Designing a nanobody against an archaeal DjlA N-terminal domain protein

How does a binder grip a surface where charged side chains, which favor water, lie beside oily ones, which favor burial? That is the problem at this site on an archaeal co-chaperone DjlA N-terminal domain-containing protein, where a glutamate-rich helix runs next to a short loop and aromatic residues sit among the charges.

Target sequence: MKFLFPNPVNQLSLEERKAHAELMVIIASIDGELVQEELAIIESMMGISMLHPEMRVDIRNMLTHPSNFDEVVSSLSGEGLKIALRDGALVAAVDGNYDKKELKILKSLAKLAGIDNKELSELFEWVEETWKQYKISDSILSIDQIS

Starting nanobody: QVQLVESGGGLVQAGDSLRLSCAASGRTEDIFAMAWFRQAPGKEREFVAAIRWPTGRTYYADSVRGRFTISKDNAKNTVNLRMNSLKSEDTAIYYCAAGVIYRFDVSELNEDDDYWGQGTQVTVSS

In silico complex, binder last:
């Protein structure tokens, strides 16, 4: 997939890839309402993770029956936690900021992964720049002005 | 809770320099960004400059880029705004703000979610 950004989630075991997807649902739904952009990111992530159809059904059922955060993270290795932190920070950013609940869960994940506050802030700045670059393409193409 | 106290405002002449300071107290470990905004009479409050607290990354409005410098002093929990080459259009009340929500656009701090100081007057005469 040379034109897609590589995602190391595919280096994880199938069990960890499922836990990764479960964690994305927890992060995206922490405020109770799942917006279309968050759902679209979760579906894309499940495709990137190469989850088979039965696991995708299980993940979608979490939209109404959320799994416990502690149980989900217990299935992740140290590298799995770092990959989940990166992808979780991207998922949480879809509405343009991290609120208190999102920050709390991202900070908890960072602590479990051994990531300090400075490293976490550097990751957030990377997410900020990634979001800006994405919006530049919309501006170049005048997507918001299509008549 | 975060409390912010601005200082350093005053009357200066065009072309002069001035340094504003903002001291933060309370739960300062929760701060992701410190910012300066200003409000001229009869105008809406506008963004001036910001600094990410953990990393030190800086942001500037186009109208002040190259003339103003934001910096932090971690030992004093203060943010400073050094304003060079002042113009009459820089006349405003300058407000310090502290963001405890991580905002990707630091110019979007608001009174409902973020902390604000009382303001300090800067007047630039011709």
């Amino acid at each position: 997939m040379k034109f897609l950004f590589p995602n190391p989630v595919n280096q994880l075991s199938l069990e960890e890839r499922k836990a990764h997807a479960e964690l994305m649902v927890i992060i995206a739904s922490i405020d109770g309402e799942l917006v279309q952009e968050e759902l679209a990111i979760i579906e894309s992530m499940m495709g990137i993770s190469m989850l088979h159809p039965e696991m995708r059904v299980d993940i979608r059922n979490m939209l109404t029956h959320p799994s416990n955060f502690d149980e989900v993270v217990s299935s992740l290795s140290g590298e799995g936690l770092k990959i989940a932190l990166r992808d979780g920070a991207l998922v949480a950013a879809v509405d343009g900021n991290y609120d208190k609940k999102e920050l709390k869960i991202l900070k908890s994940l960072a602590k479990l992964a051994g990531i300090d506050n400075k490293e976490l802030s550097e990751l957030f700045e990377w997410v900020e720049e990634t979001w800006k670059q994405y919006k530049i393409s919309d501006s170049i193409l005048s997507i918001d002005q299509i008549s | 809770q975060v409390q912010l106290v601005e200082s350093g405002g005053g009357l200066v002449q065009a072309g002069d320099s001035l340094r504003l300071s903002c001291a933060a107290s309370g739960r300062t470990e929760d701060i992701f960004a410190m910012a300066w905004f200003r409000q001229a009479p009869g105008k809406e409050r506008e963004f001036v400059a910001a600094i990410r607290w953990p990393t030190g990354r800086t942001y500037y409005a186009d109208s002040v880029r190259g003339r103003f410098t934001i910096s932090k002093d971690n030992a004093k929990n203060t943010v400073n705004l050094r304003m060079n080459s002042l113009k009459s259009e820089d006349t405003a009340i300058y407000y310090c703000a502290a963001g405890v929500i991580y905002r990707f656009d630091v110019s979007e701090l608001n009174e409902d979610d973020d902390y604000w100081g009382q303001g300090t007057q800067v007047t630039v005469s011709s």

Residues are numbered sequentially along each chain, not by an antibody scheme. All structures and binding effects described here are computed predictions, not laboratory measurements.

At the start, the binder's CDR2 faces the acidic helix, CDR3 spans the helix and loop, and CDR1 contributes Phe32. Each round alters the parent, meaning the best design so far.

1. Does changing binder isoleucine 101 to phenylalanine undermine the parent, where the isoleucine only grazes target Asn97, Tyr98, Asp99 and Leu103? No, predicted binding keeps pace. The ring rests against target Lys100 and Leu103, and binder Tyr102 gains a hydrogen bond to target Glu128. These contacts apparently add little, and the parent keeps Ile101.

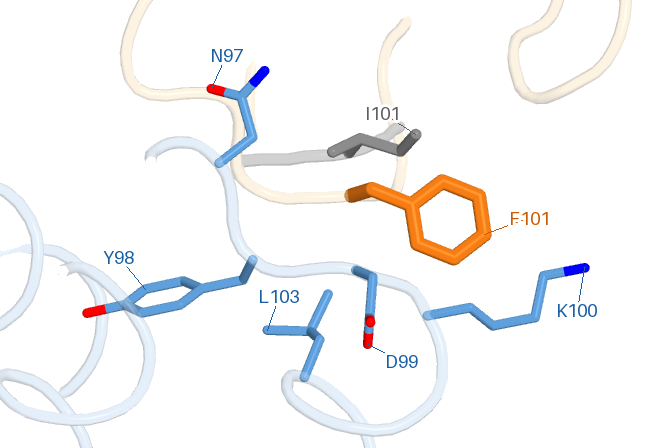
Isoleucine 101 to phenylalanine near target Lys100 and Leu103, with the old side chain gray, the new one orange and target residues blue. Each close-up shows one of several predicted models, with close polar atoms joined by dashes; the text follows the consensus of the predictions, so the two can differ.

2. Binder Arg52 forms a salt bridge with target Glu128, so is arginine 52 to histidine an improvement? No, it is a predicted regression. The variant has no reliably modelled position on the target, so its contacts cannot be read. Histidine is shorter and mostly uncharged, and probably cannot replace the bridge. Arg52 stays.

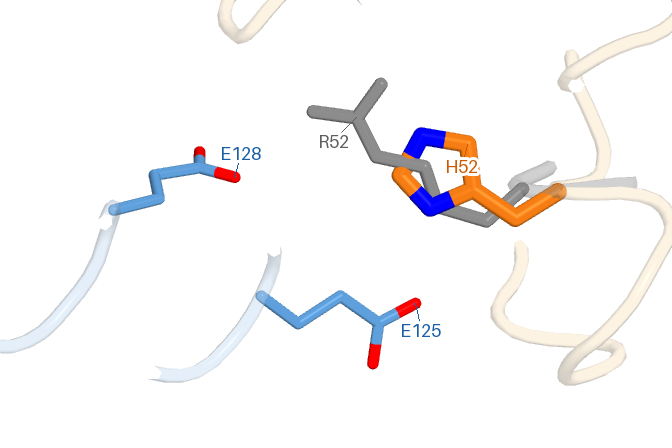
Arginine 52 to histidine, beside target Glu125 and Glu128.

3. How does phenylalanine 104 to valine affect recognition, given that this binder ring lies against target Ala93, Gly96, Tyr98, Val127 and Glu128? Modelled recognition looks essentially the same. Valine touches Gly96 and Glu128, and its backbone hydrogen-bonds to target Asn97. Binder Tyr102 loses its backbone bond with Tyr98 but gains contact with target Glu125 and a hydrogen bond to Glu128. The gains may offset the losses, and the parent is unchanged.

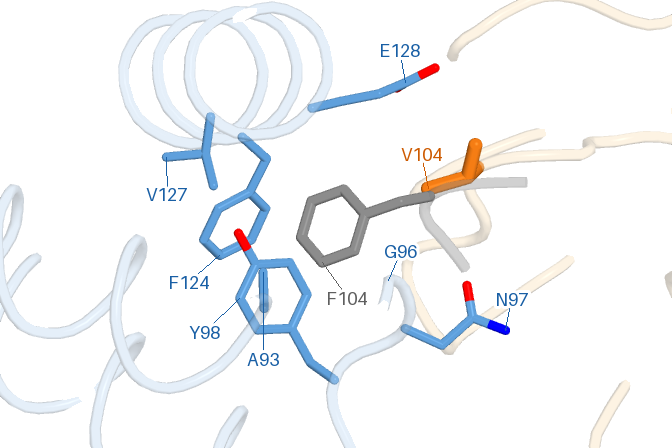
Phenylalanine 104 to valine, among target Ala93, Gly96, Asn97, Tyr98, Val127 and Glu128.

4. Suppose the same ring gives up that niche to a small polar group, through phenylalanine 104 to threonine. Would that be an upgrade? No, the prediction is more of a wash. Threonine touches target Glu128 and hydrogen-bonds to Asn97 through both backbone and side chain, while binder Tyr102 trades contacts as it does with valine. The ring seems replaceable when other contacts compensate, but Phe104 remains.

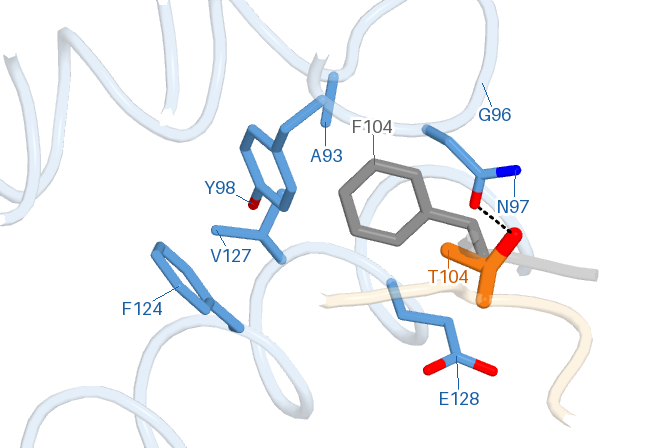
Phenylalanine 104 to threonine, with target Gly96, Asn97, Tyr98 and Glu128.

5. Binder Tyr102 lies against target Tyr98 and Phe124 and bonds to Tyr98 backbone to backbone. Does tyrosine 102 to leucine, together with phenylalanine 104 to threonine in the neighboring niche, undermine the parent? Yes, predicted binding falls sharply, and no dependable arrangement of the complex emerges. Since threonine alone is tolerated, the likely cause is losing the tyrosine, either in itself or because Thr104 relies on its compensating contacts. Neither substitution is kept.

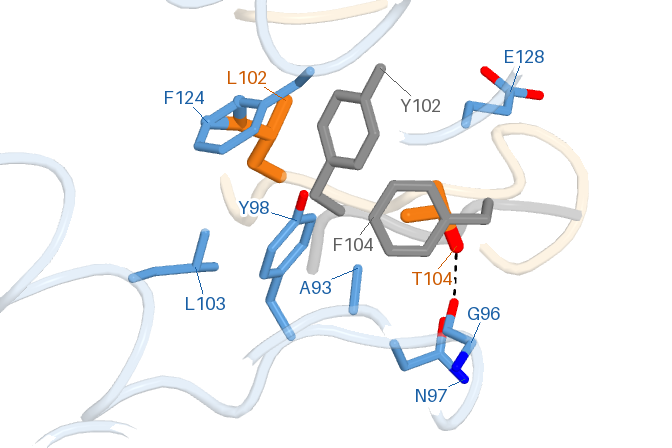
Tyrosine 102 to leucine and phenylalanine 104 to threonine, near target Asn97, Tyr98, Phe124 and Glu128.

6. Does arginine 52 to tyrosine improve on the binder's salt bridge to target Glu128? No, computed binding regresses. Tyr52 makes no lasting contact with the target. Binder Arg57 moves its salt bridge from target Glu129 to Glu128, binder Tyr102 also bonds to Glu128, and binder Phe104 loses touch with target Tyr98. As with histidine, the result suggests that position 52 benefits from a long, positive side chain, and Arg52 is retained.

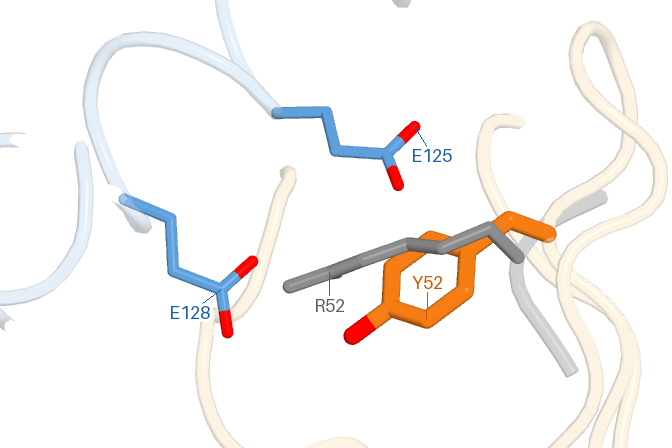
Arginine 52 to tyrosine, with target Glu125 and Glu128.

7. What happens to recognition with arginine 52 to glutamine and phenylalanine 104 to aspartate, replacing binder residues that both meet target Glu128? It is predicted to suffer badly, and the binder cannot be placed with confidence. Removing a positive charge and adding a negative one beside an acidic helix plausibly causes repulsion, though the two effects cannot be separated. The parent stands.

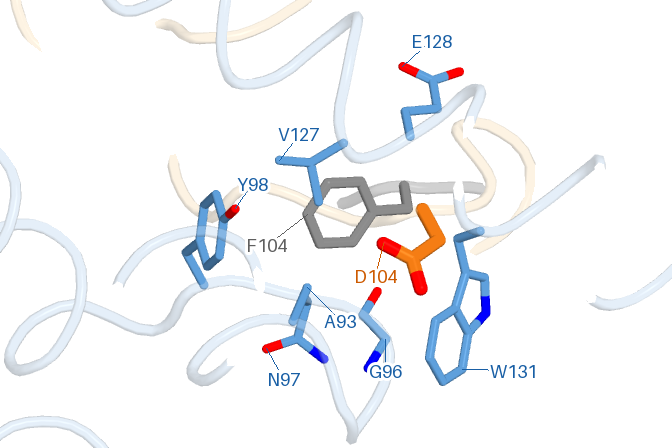
Phenylalanine 104 to aspartate, laid onto the parent's pose near target Tyr98, Val127, Glu128 and Trp131.

8. Binder Phe32 touches target Leu103, Lys107 and Phe124, while binder Tyr102 meets Tyr98 and Phe124. Would phenylalanine 32 to leucine with tyrosine 102 to tryptophan be an upgrade? Yes, a predicted upgrade, and both enter the parent. Trp102 keeps the backbone bond to target Tyr98 and spreads across Tyr98, Ser121, Phe124 and Glu125, whereas Leu32 only brushes Leu103. Binder Ile101 and Phe104 gain contact with target Asp99 and Trp131, respectively. The broader ring is a plausible cause, but neither substitution is tested alone.

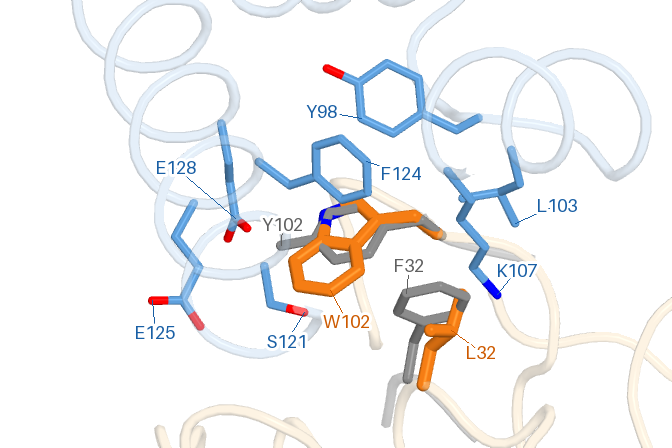
Phenylalanine 32 to leucine and tyrosine 102 to tryptophan, with target Tyr98, Leu103, Lys107, Ser121, Phe124 and Glu125.

9. Does methionine 34 to valine, at a CDR1 position with no stable target contact, undermine what the parent does well? No, it is predicted to build on it, and Val34 is carried forward. Valine makes no stable contact either. Binder Arg103 now touches target Asn97, while binder Phe104 exchanges a backbone bond with target Gly96 for one with Asn97 and leaves Trp131. Direct contact does not explain the gain; the smaller, branched residue may alter how CDR3 sits.

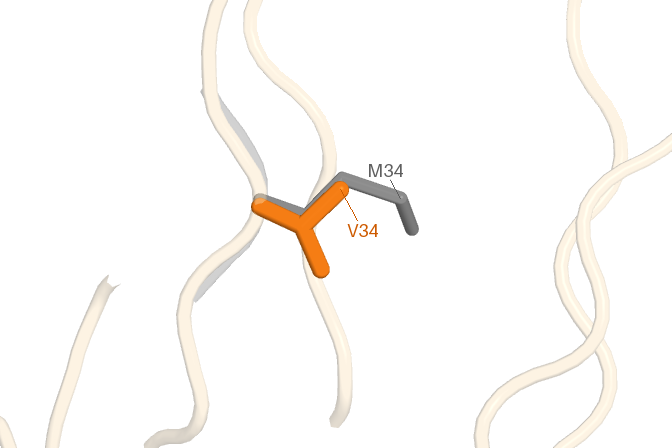
Methionine 34 to valine, with no target residue close enough to be drawn.

10. Is tryptophan 102 to arginine an improvement, where the binder's ring covers target Tyr98, Ser121, Phe124 and Glu125? No, it is a large predicted regression, with no trustworthy model of the bound state. Despite the nearby glutamates, this spot probably needs a broad, mostly nonpolar face more than a positive charge. Trp102 stays.

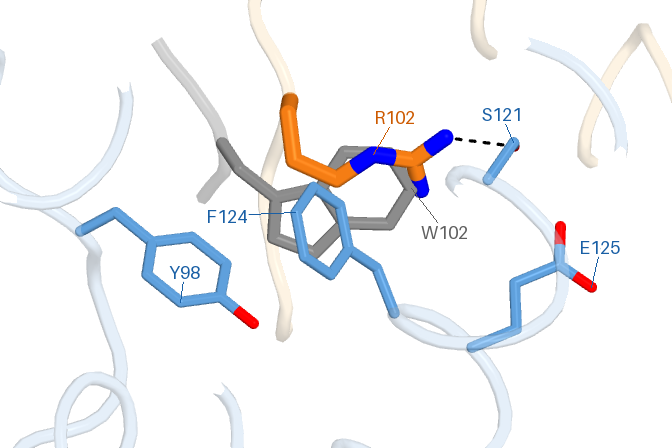
Tryptophan 102 to arginine, beside target Tyr98, Ser121, Phe124 and Glu125.

11. Binder Pro54 rests on target Ser121, so what does proline 54 to tryptophan do to recognition? Modelled recognition improves, and Trp54 joins the parent. The new ring lies against target Asn117 and Lys118, about a helical turn from Ser121. It likely helps by covering surface beyond proline's reach, though removing proline may also relax CDR2.

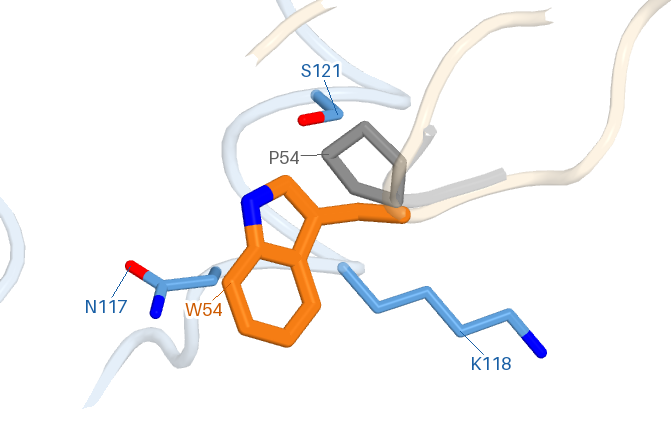
Proline 54 to tryptophan, with target Asn117, Lys118 and Ser121.

12. Suppose the binder ring over target Tyr98, Ser121, Phe124 and Glu125 becomes a smaller oily group, through tryptophan 102 to leucine. Is that an upgrade? No, it is a steep predicted downgrade. Leucine keeps the backbone bond and touches Tyr98 and Phe124, but misses Ser121 and Glu125. Binder Arg103 loses its contact with target Asn97, and binder Phe104 its hydrogen bond there. Binder Trp54 slips from target Lys118 to Ser121. Hydrophobicity alone seems insufficient without the ring's breadth, and the parent keeps Trp102.

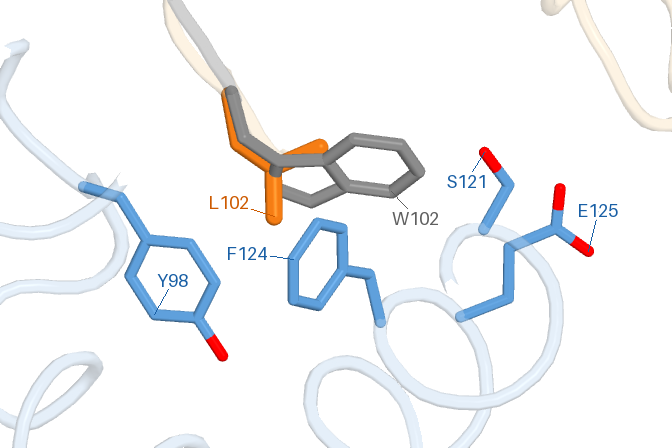
Tryptophan 102 to leucine, near target Tyr98, Ser121, Phe124 and Glu125.

13. Does leucine 32 to threonine undermine the parent, in which binder Leu32 now rests against target Leu103? No, expected binding keeps pace. Threonine only skims Leu103, and binder Ile101 picks up contact with target Lys100. Position 32 appears to bear little of the load, and Leu32 remains.

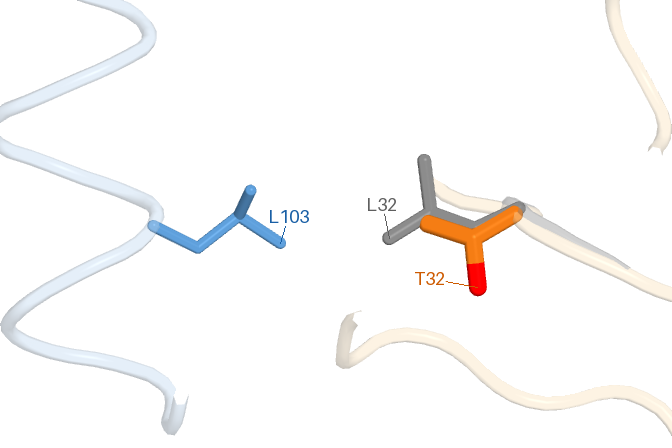
Leucine 32 to threonine, beside target Leu103.

14. Does tryptophan 102 to aspartate improve the binder's hold on the patch of target Tyr98, Ser121, Phe124 and Glu125? No, predicted binding regresses severely. Aspartate touches only Phe124, and the backbone bond to Tyr98 disappears. Binder Leu32, Ile101 and Phe104 also lose interactions, although binder Arg57 gains a salt bridge to target Glu128. A small acid probably covers the aromatic patch poorly and is repelled by Glu125. It is not kept.

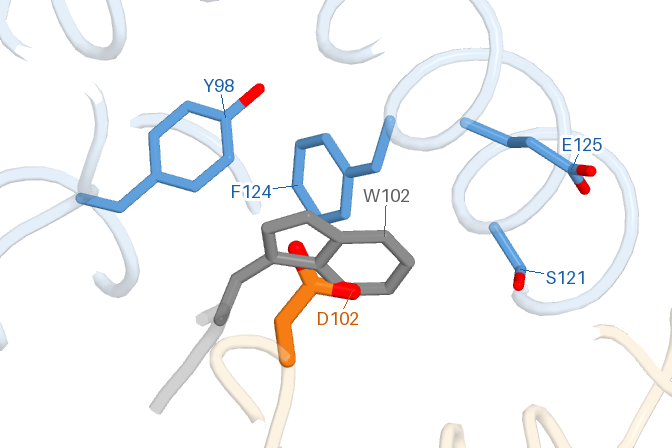
Tryptophan 102 to aspartate, among target Tyr98, Ser121, Phe124 and Glu125.

15. Binder Thr55 touches target Ser121, Glu122 and Glu125, hydrogen-bonding to the last, and binder Phe104 fills its niche between loop and helix. How does recognition respond to threonine 55 to asparagine with phenylalanine 104 to asparagine? It suffers greatly in the prediction. Asn55 retains only the hydrogen bond. Asn104 bonds to target Gly96 and Asn97 but loses Ala93, Tyr98 and Val127. Binder Arg52 and Arg57 abandon their bridges to target Glu128 and Glu129 and converge on Glu125. Lost packing and rearranged charge pairs may both matter, and neither substitution can be singled out. Both are dropped.

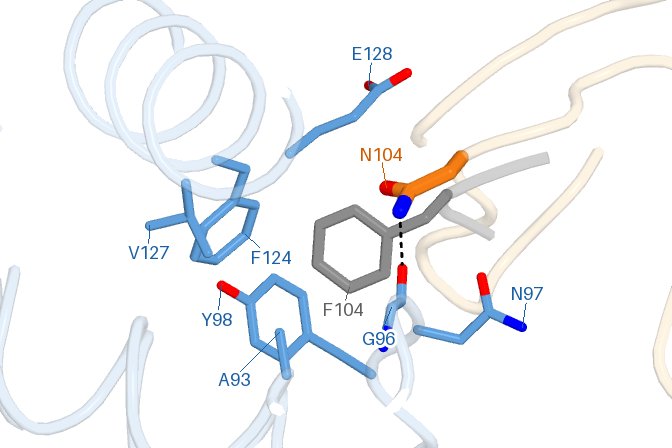
Phenylalanine 104 to asparagine, with target Ala93, Gly96, Asn97, Tyr98, Val127 and Glu128.

16. Suppose the binder residue leaning on target Asn97 is changed, arginine 103 to tryptophan. Would that be an upgrade? No, computed binding is about level. Tryptophan leans on the same residue and finds no new partner, which suggests that this contact depends little on charge or ring size. Arg103 stays.

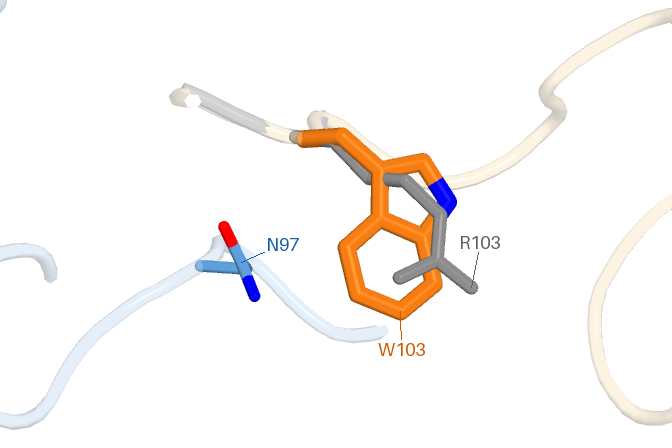
Arginine 103 to tryptophan, next to target Asn97.

The best design overall is the parent from round 11, which is predicted to bind far better than the starting nanobody and has a confidently modelled interface. It carries phenylalanine 32 to leucine, methionine 34 to valine, proline 54 to tryptophan and tyrosine 102 to tryptophan.

Final sequence: QVQLVESGGGLVQAGDSLRLSCAASGRTEDILAVAWFRQAPGKEREFVAAIRWWTGRTYYADSVRGRFTISKDNAKNTVNLRMNSLKSEDTAIYYCAAGVIWRFDVSELNEDDDYWGQGTQVTVSS

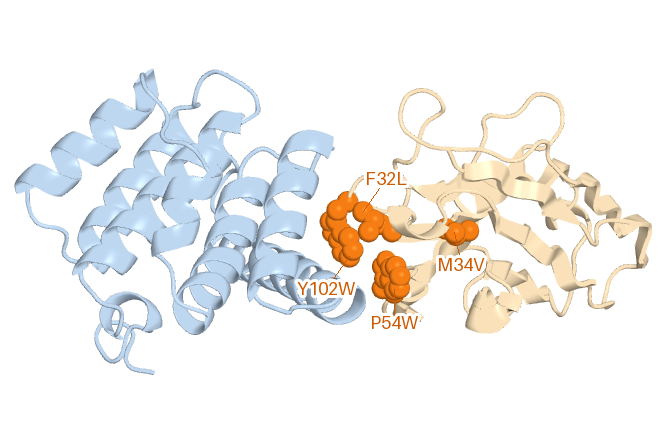
The whole final complex, with the target pale blue, the binder pale orange and the side chains that differ from the start as orange spheres.

What does this target want from a binder? The predictions favor a broad aromatic side chain at binder position 102, with tryptophan covering target Tyr98, Ser121, Phe124 and Glu125 while its backbone bonds to Tyr98. Along the helix, they favor binder Arg52 paired with target Glu128 and binder Trp54 reaching target Asn117 and Lys118. Binder Thr55, Arg57 and Tyr59 add polar links to target Glu125, Glu129 and Glu128, respectively, though none is tested alone. Valine at binder position 34 seems to help indirectly.

Binder positions 32, 101 and 103 tolerate the alternatives tried. Phe104 fills the niche between loop and helix, yet valine or threonine matches it in the starting design. The predictions argue against leucine, arginine or aspartate at 102, against giving up Arg52, and against pairing a polar residue at 104 with the loss of another interface side chain.